Q: What surface does this 93-residue minibinder cover on its target, exosome complex component Csl4 from Schizosaccharomyces pombe?

Target: MNLVLPGQVVARGAPNGEGTVKRGDYIISTRTGIFDPEKNSVTYPRKVEETAVLPNVGSIVLARVSRINARQATVNISVVDDVCTKDEFQGVIHVQDIRATEKNKVKVQNSFRPGDIVRALVISLGDGSSYFLTTARNDLGVIFAQSSETGEQMFPVDYQHMQTKSGYTEMRKCAKPILDE

Starting binder: SWEKAEGMKTLDEFIIDNVDESQDIFNQIQELIKEMLEAEESEKEDIQEQIDELIEELMADYVEEYAKTLAGRIGIRLNRRIYRQSVQRLINL

Predicted complex (target, then binder):
């Protein structure tokens, strides 16, 4: 059995197949699984491995913001109920689900930025392509961010603001810090 | 218009984008997985510790790249957990 991990070089000098990418002369696995040297592909037998803790209504997830617009933030979910998943799931936080109060004052661009790491709750299985999420709780929201102006790490100063060590401040919808982190 | 900020790569993306000589680590992990499949229960904890040490070695450059920020340190923890789960999925084949 040709067992492979993500990042492992599996072949050279040939076209890549499913579950691999080509970088220069290297063919590199993008998945955990079994390498097929005839196809230069990597697959994982689903039946044997029941690893998927899928997002479900009521699950707490960690996700990275991929993009935003005026109506919503789109995120990539990689942790579900403290279990890391290999496959990322797409999630959406609609502007009405960002905060529980003062919803008319909420702006997506003042709540999230691409690259932020967000803790959120799954409120719906969505539209088949994206799970619907909320951050409308004190313990949900941005847990980590870098300043869009300076690139510096920011720290929450209240539930609506984060600040760099140099004193530069940006708005985010912050999660209340958890002591055991 | 969308605003874009520099983001943290996942461990998988980082390794793929920075292909280097770390392939010996993958071979060692695979040999330990094979040992785990044949191991007696009393041996499994030691084998797992060796696997975990190799995963930390695999991650060394990733950690150096991202450990200076709090966001980076959290991302490192998440990606370590993801990669350990990937190894566990192979053991469970």

A: The site is a patchwork of strands and loops. All structures and outcomes here come from computation, with no experimental test behind them.

Q: The opening round combines W2L in helix 1 with L70P in helix 5. What happens?

A: The starting binder cannot be placed reliably, so the old contacts are unknown. The pair is predicted to boost binding, and this variant becomes the current lead. Leu2 rests against target Leu125, while Pro70 finds no consistent partner. This round cannot separate their contributions.

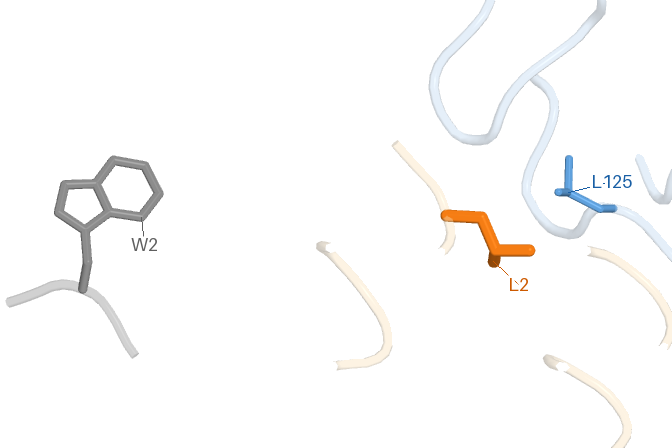
W2L beside target Leu125, with the old binder overlaid on the new pose, the old side chain gray, the new one orange and target residues blue. Dashes in these pictures mark polar contacts in a single prediction; the discussion ignores those that don't recur across predictions.

Q: What about F26S in helix 3 with R81L in helix 5?

A: Phe26 lies against target Leu5, Gly7 and Gln8, and Arg81 against target Leu54 and Phe89. The predicted effect is neutral, so neither is kept. Ser26 only grazes target Gln8, and Leu81 meets target Asp82. The binder also moves, gaining contacts that may offset the losses.

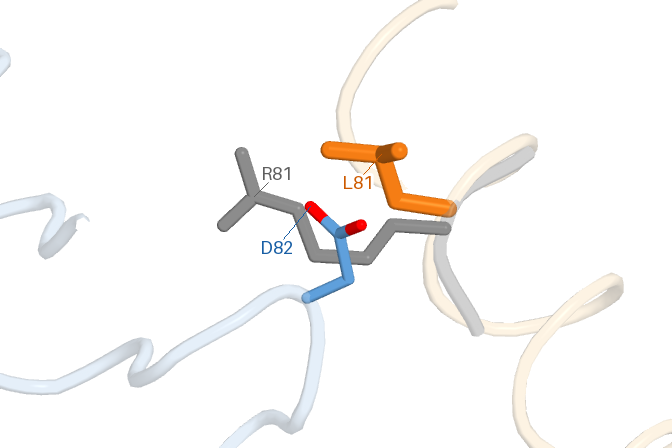
R81L near target Asp82, with the old binder overlaid on the new pose.

Q: And Q30I, in helix 3?

A: Gln30 touches target Leu3 and hydrogen-bonds to its backbone and to target Gln8. The substitution outperforms the current lead in silico and is carried forward. In a shifted pose, Ile30 nestles against target Leu3 and Leu5. Covering these leucines with a nonpolar side chain is probably worth more than hydrogen bonds that must compete with water.

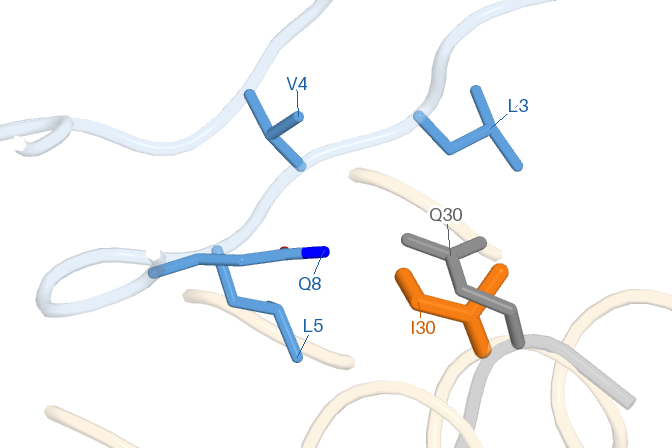
Q30I among target Leu3, Val4, Leu5 and Gln8.

Q: P70L restores the starting leucine. Does that matter?

A: Pro70 has no regular contact with the target. The variant scores level with the current lead, so proline stays. The binder repositions, and Leu70 merely brushes target Ile143, Phe144 and Gln153, perhaps burying too little surface to count.

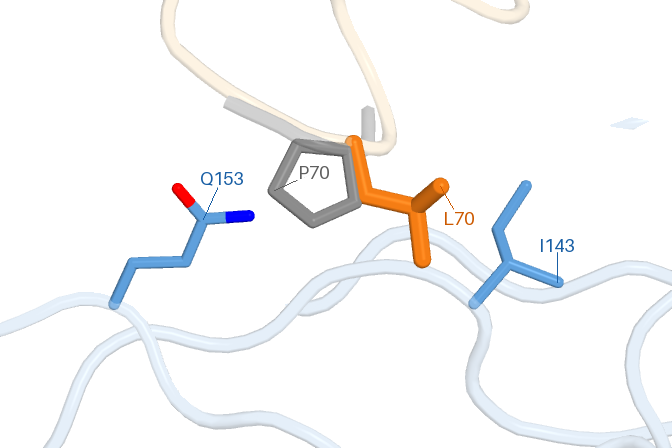
P70L near target Ile143 and Gln153, with the old binder superimposed.

Q: How do I15T in helix 2 and F26H fare together?

A: Ile15 covers target Gly7, and Phe26 spans target Leu5, Gly7 and Gln8. The pair is expected to reduce affinity and is dropped. Thr15 only skims target Pro6 and Gly7, while His26 hydrogen-bonds to the backbone of target Pro6 but leaves Leu5. Both make a nonpolar contact more polar, and either could be responsible.

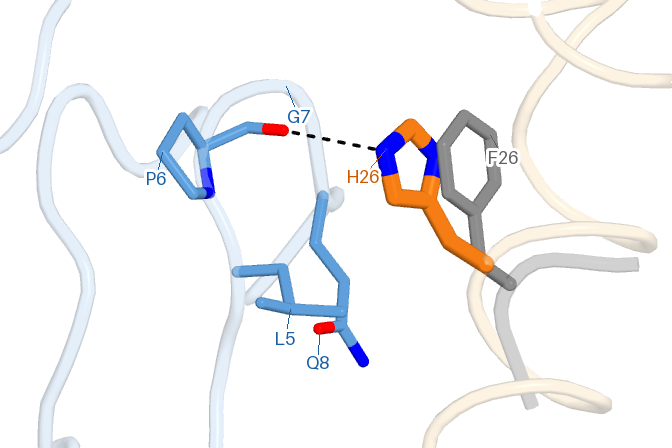
F26H beside target Leu5, Pro6, Gly7 and Gln8.

Q: What does L2I do?

A: In the current lead's pose, Leu2 no longer has a consistent partner. Predicted binding is essentially unchanged, and leucine remains. Ile2 has no partner either, which may explain the indifference.

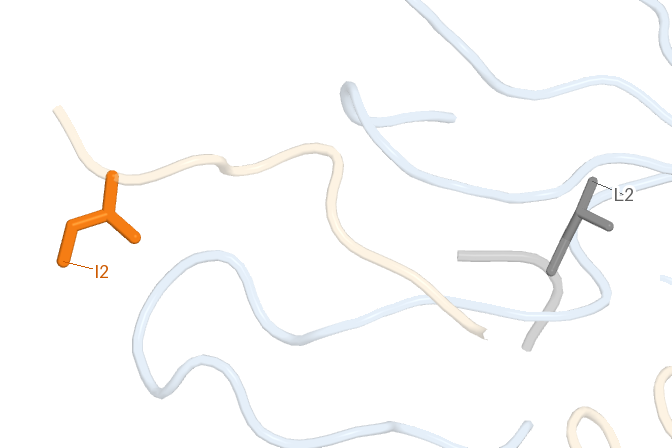
L2I with the old binder superimposed and no target residue near enough to draw.

Q: And I30M?

A: Ile30 sits against target Leu3 and Leu5. The variant ties in silico, so isoleucine is retained. Met30 reaches both leucines and target Val4 as the pose changes. This patch seems to care more about nonpolar character than exact shape.

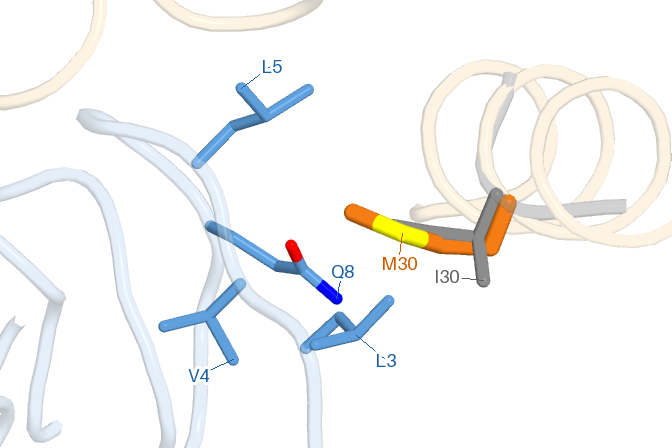
I30M among target Leu3, Val4, Leu5 and Gln8, with the old binder overlaid.

Q: What if L2W brings back the tryptophan?

A: Leu2 still lacks a stable contact. The predicted effect is negative, and leucine stays. Trp2 lies against target Ile143, Phe155 and Pro156 and hydrogen-bonds to the Ile143 backbone, but the binder shifts, and its Phe26 and Tyr83 leave target Leu5. The bulky ring may favor a placement that costs more elsewhere than it gains locally.

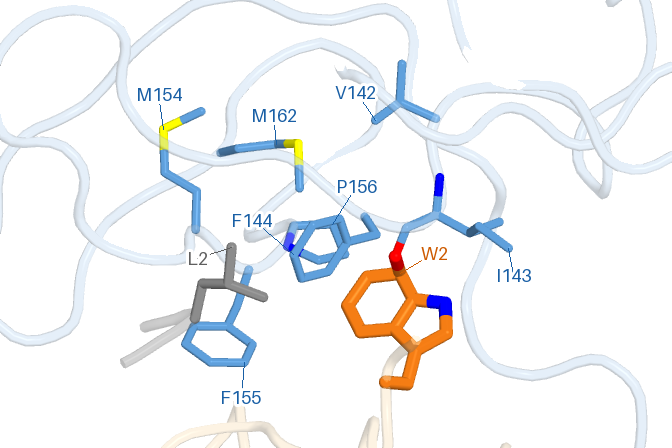
L2W near target Ile143, Phe144, Phe155 and Pro156, with the old binder overlaid.

Q: How about V87M in helix 5?

A: Val87 contacts target Leu5. The substitution underperforms in silico and is set aside. Met87 hardly reaches that leucine, and in the altered pose binder Ile16 and Asp17 lose target Arg23. The longer side chain may fit this space poorly.

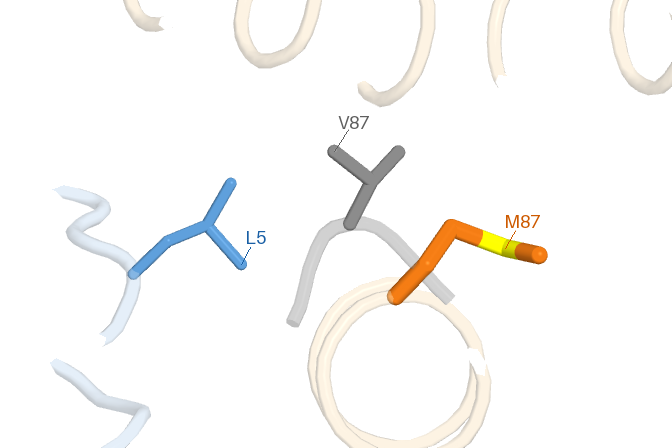
V87M beside target Leu5.

Q: What does F26S do by itself?

A: Phe26 covers target Leu5, Gly7 and Gln8. Serine is predicted to diminish binding and is not adopted. It keeps only target Gln8, and the binder moves, losing the salt bridge from its Asp17 to target Arg23. Serine is probably too small to replace the ring here. Its earlier neutral result came with R81L and a different lead.

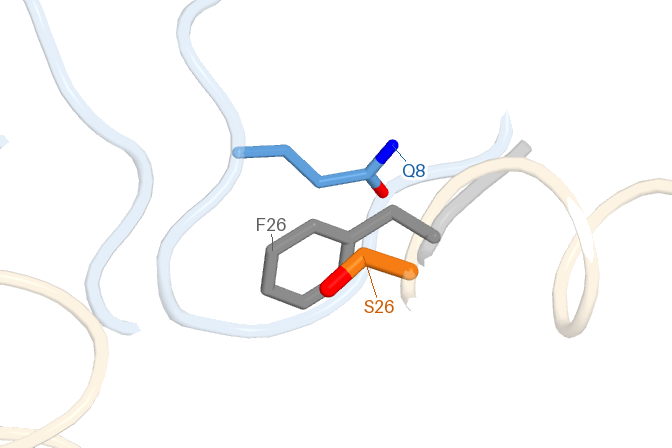
F26S beside target Gln8, with the old binder superimposed.

Q: And D12T, in helix 2?

A: Asp12 touches target Pro6. The variant scores above the current lead and replaces it. Thr12 keeps that contact and adds target Thr30, although binder Tyr83 and Val87 slip off target Leu5. An uncharged side chain with a methyl group is plausibly easier to bury here than a carboxylate.

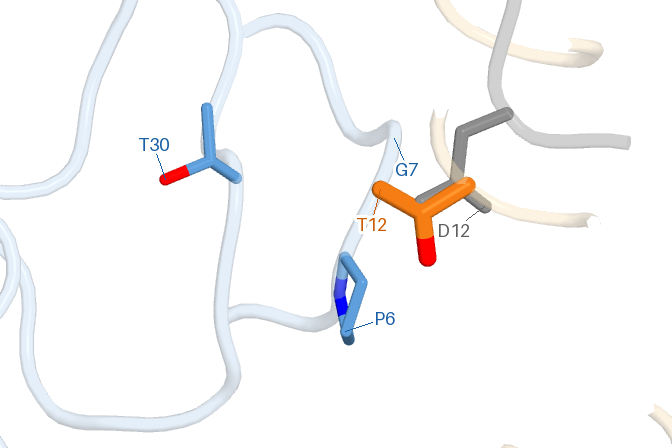
D12T near target Pro6, Gly7 and Thr30.

Q: What comes of E6M in helix 1?

A: Glu6 has no lasting contact with the target. The substitution is expected to enhance affinity greatly, and it is kept. Met6 settles onto target Ile117 and Phe144. In the adjusted pose, binder Leu2, Pro70 and Ala71 meet target Ile117, Pro177 and Phe144, respectively. Methionine appears to anchor helix 1 on a hydrophobic patch ill suited to glutamate.

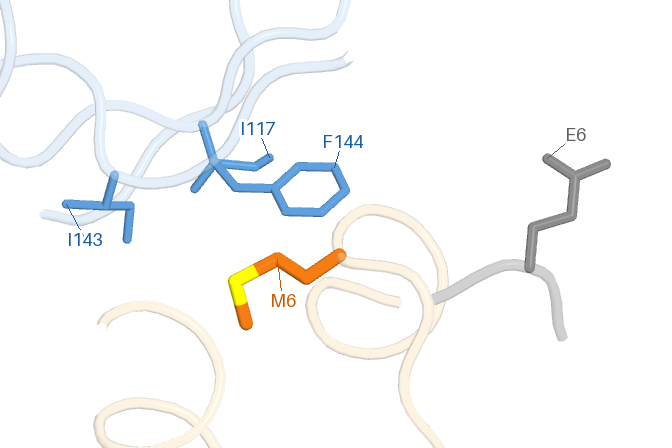
E6M near target Ile117, Ile143 and Phe144, with the old binder overlaid.

Q: How does F26I with R81K compare?

A: Phe26 still covers target Leu5, Gly7 and Gln8, while Arg81 just brushes target Asp82 and Val83. The pair scores about even, leaving the current lead in place. Ile26 keeps the ring's partners, and Lys81 remains peripheral with the same charge, which may be why little changes.

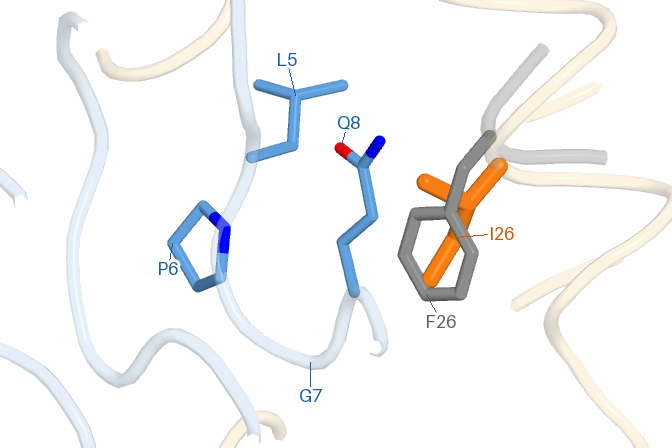
F26I beside target Leu5, Pro6, Gly7 and Gln8.

Q: And F26Y with R77H, in helix 5?

A: Phe26 has those same partners, and Arg77 forms salt bridges with target Asp82 and Glu181, though it sits near the like charge of target Arg119. This variant scores below the current lead and is discarded. Tyr26 preserves the packing and adds a hydrogen bond to the backbone of target Gly7. His77 hydrogen-bonds to target Asp82, but the salt bridges are gone. Their loss is a plausible cause, although the tyrosine cannot be cleared.

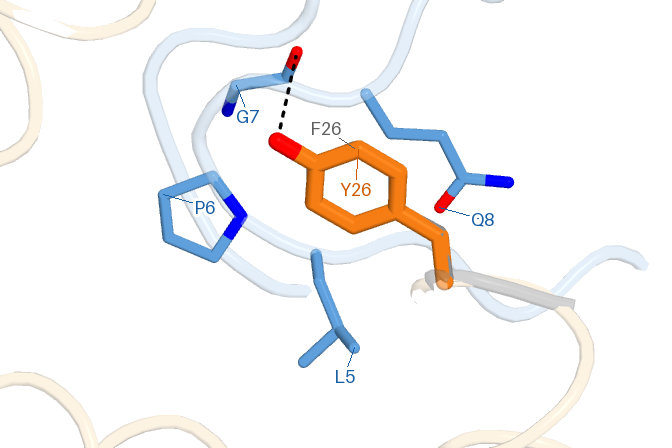
F26Y beside target Leu5, Pro6, Gly7 and Gln8.

Q: What about F26I alone?

A: Phe26 again starts on target Leu5, Gly7 and Gln8. The predicted effect is probably negative, so phenylalanine stays. Ile26 touches the same residues, and its contacts offer no clear explanation. Farther away, binder Thr12 loses target Thr30, and binder Leu93 loses target Ile34.

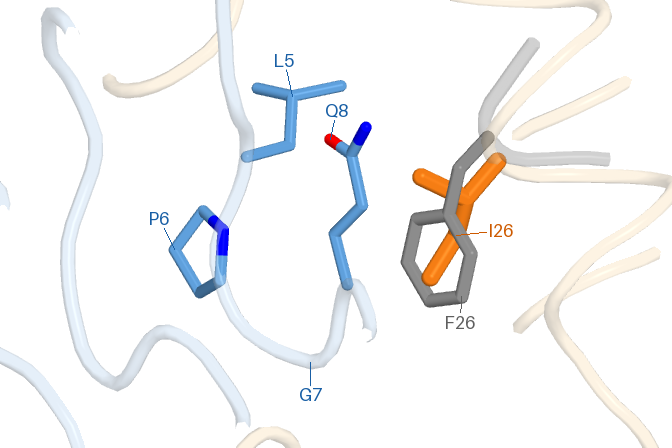
F26I against the target stretch from Leu5 to Gln8.

Q: Suppose F26I comes with S86D, in helix 5?

A: Phe26 is as before, and Ser86 touches target Pro6 and Thr32, with a hydrogen bond from its backbone to Thr32. No real change in affinity is expected, and neither substitution is kept. Ile26 loses target Leu5, while Asp86 retains serine's partners and hydrogen-bonds to target Thr32. Whether it compensates for the isoleucine is uncertain.

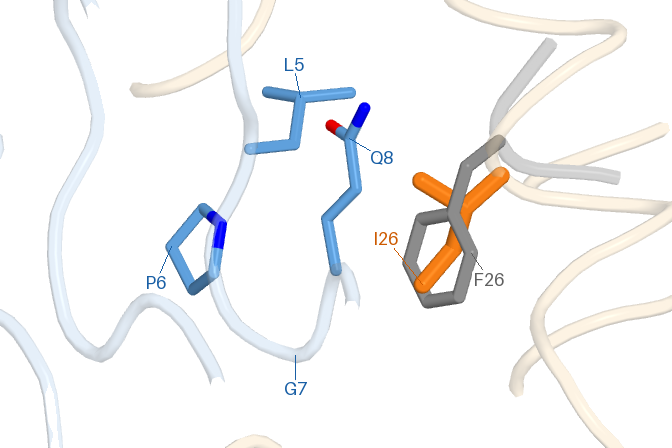
F26I with target Leu5, Pro6, Gly7 and Gln8.

Q: How does M6L fare?

A: Met6 rests on target Ile117 and Phe144. Leucine underperforms by a wide margin in silico, so methionine remains. Leu6 touches both residues, though binder Ala71 loses target Phe144. The contacts hardly explain so large a drop, but methionine's flexible, unbranched chain may fit where a branched one cannot.

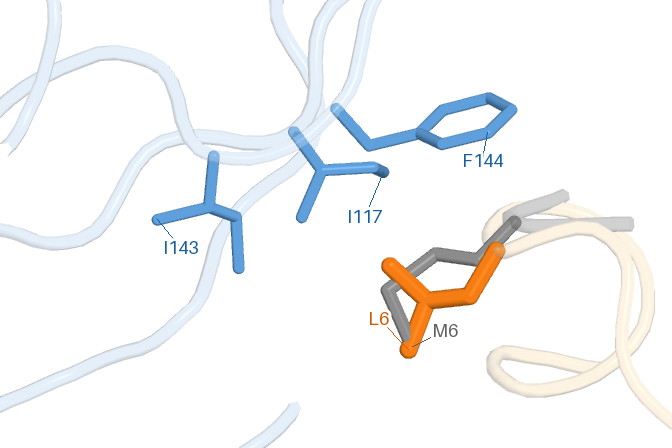
M6L near target Ile117, Ile143 and Phe144.

Q: What about P70L together with L78I, also in helix 5?

A: Pro70 now touches target Pro177, and Leu78 contacts target Val79 and Asp82. The predicted effect is positive, and both enter the current lead. Leu70 spreads across target Ile143, Ala175, Pro177 and Leu179, while Ile78 keeps its predecessor's partners. P70L was neutral earlier, so the pose adopted since may have brought this nonpolar surface within reach, but a contribution from L78I cannot be excluded.

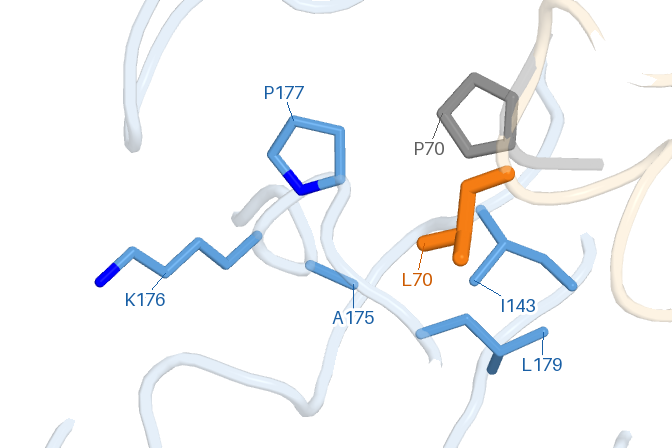
P70L among target Ile143, Ala175, Lys176, Pro177 and Leu179.

Q: And M6F?

A: Met6 still lies on target Ile117 and Phe144. Phenylalanine is predicted to diminish binding and is rejected. Phe6 keeps target Ile117 but trades Phe144 for Ile143, which binder Ala71 loses. As with leucine, hydrophobicity seems insufficient without a matching shape.

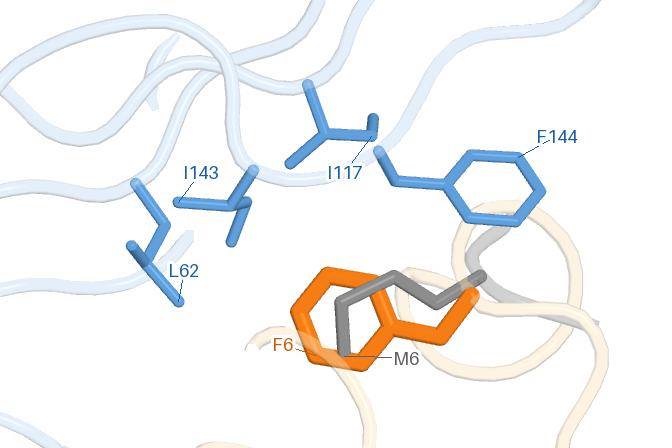
M6F among target Leu62, Ile117, Ile143 and Phe144.

Q: Which design ranks best overall?

A: The one carrying W2L, E6M, D12T, Q30I and L78I, with position 70 back at its original leucine. It scores far above the start, and its interface is predicted with confidence.

Its sequence: SLEKAMGMKTLTEFIIDNVDESQDIFNQIIELIKEMLEAEESEKEDIQEQIDELIEELMADYVEEYAKTLAGRIGIRINRRIYRQSVQRLINL

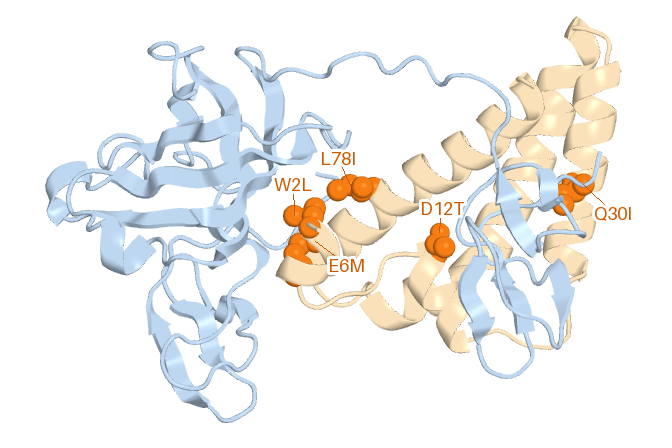
The whole final complex, with the target pale blue, the binder pale orange and side chains that differ from the start as orange spheres.

Q: So what does this target want from a binder?

A: The predictions favor nonpolar coverage of two regions. On one, binder Met6 fits target Ile117 and Phe144, with Leu2 alongside, while binder Leu70 and Ile74 cover target Ile143 and Leu179. On the other, near the target's N-terminus, they favor isoleucine or methionine at binder position 30, phenylalanine at 26, with isoleucine close behind, and threonine over aspartate at 12. Salt bridges from binder Asp17 to target Arg23 and from binder Arg77 to target Asp82 accompany this packing and look worth preserving.

On the binder, the predictions argue against glutamate, leucine or phenylalanine at position 6, tryptophan at 2, glutamine at 30, methionine at 87 and, at least on its own, serine at 26. They favor side chains that match the local surface without pulling the rest of the binder away from its contacts.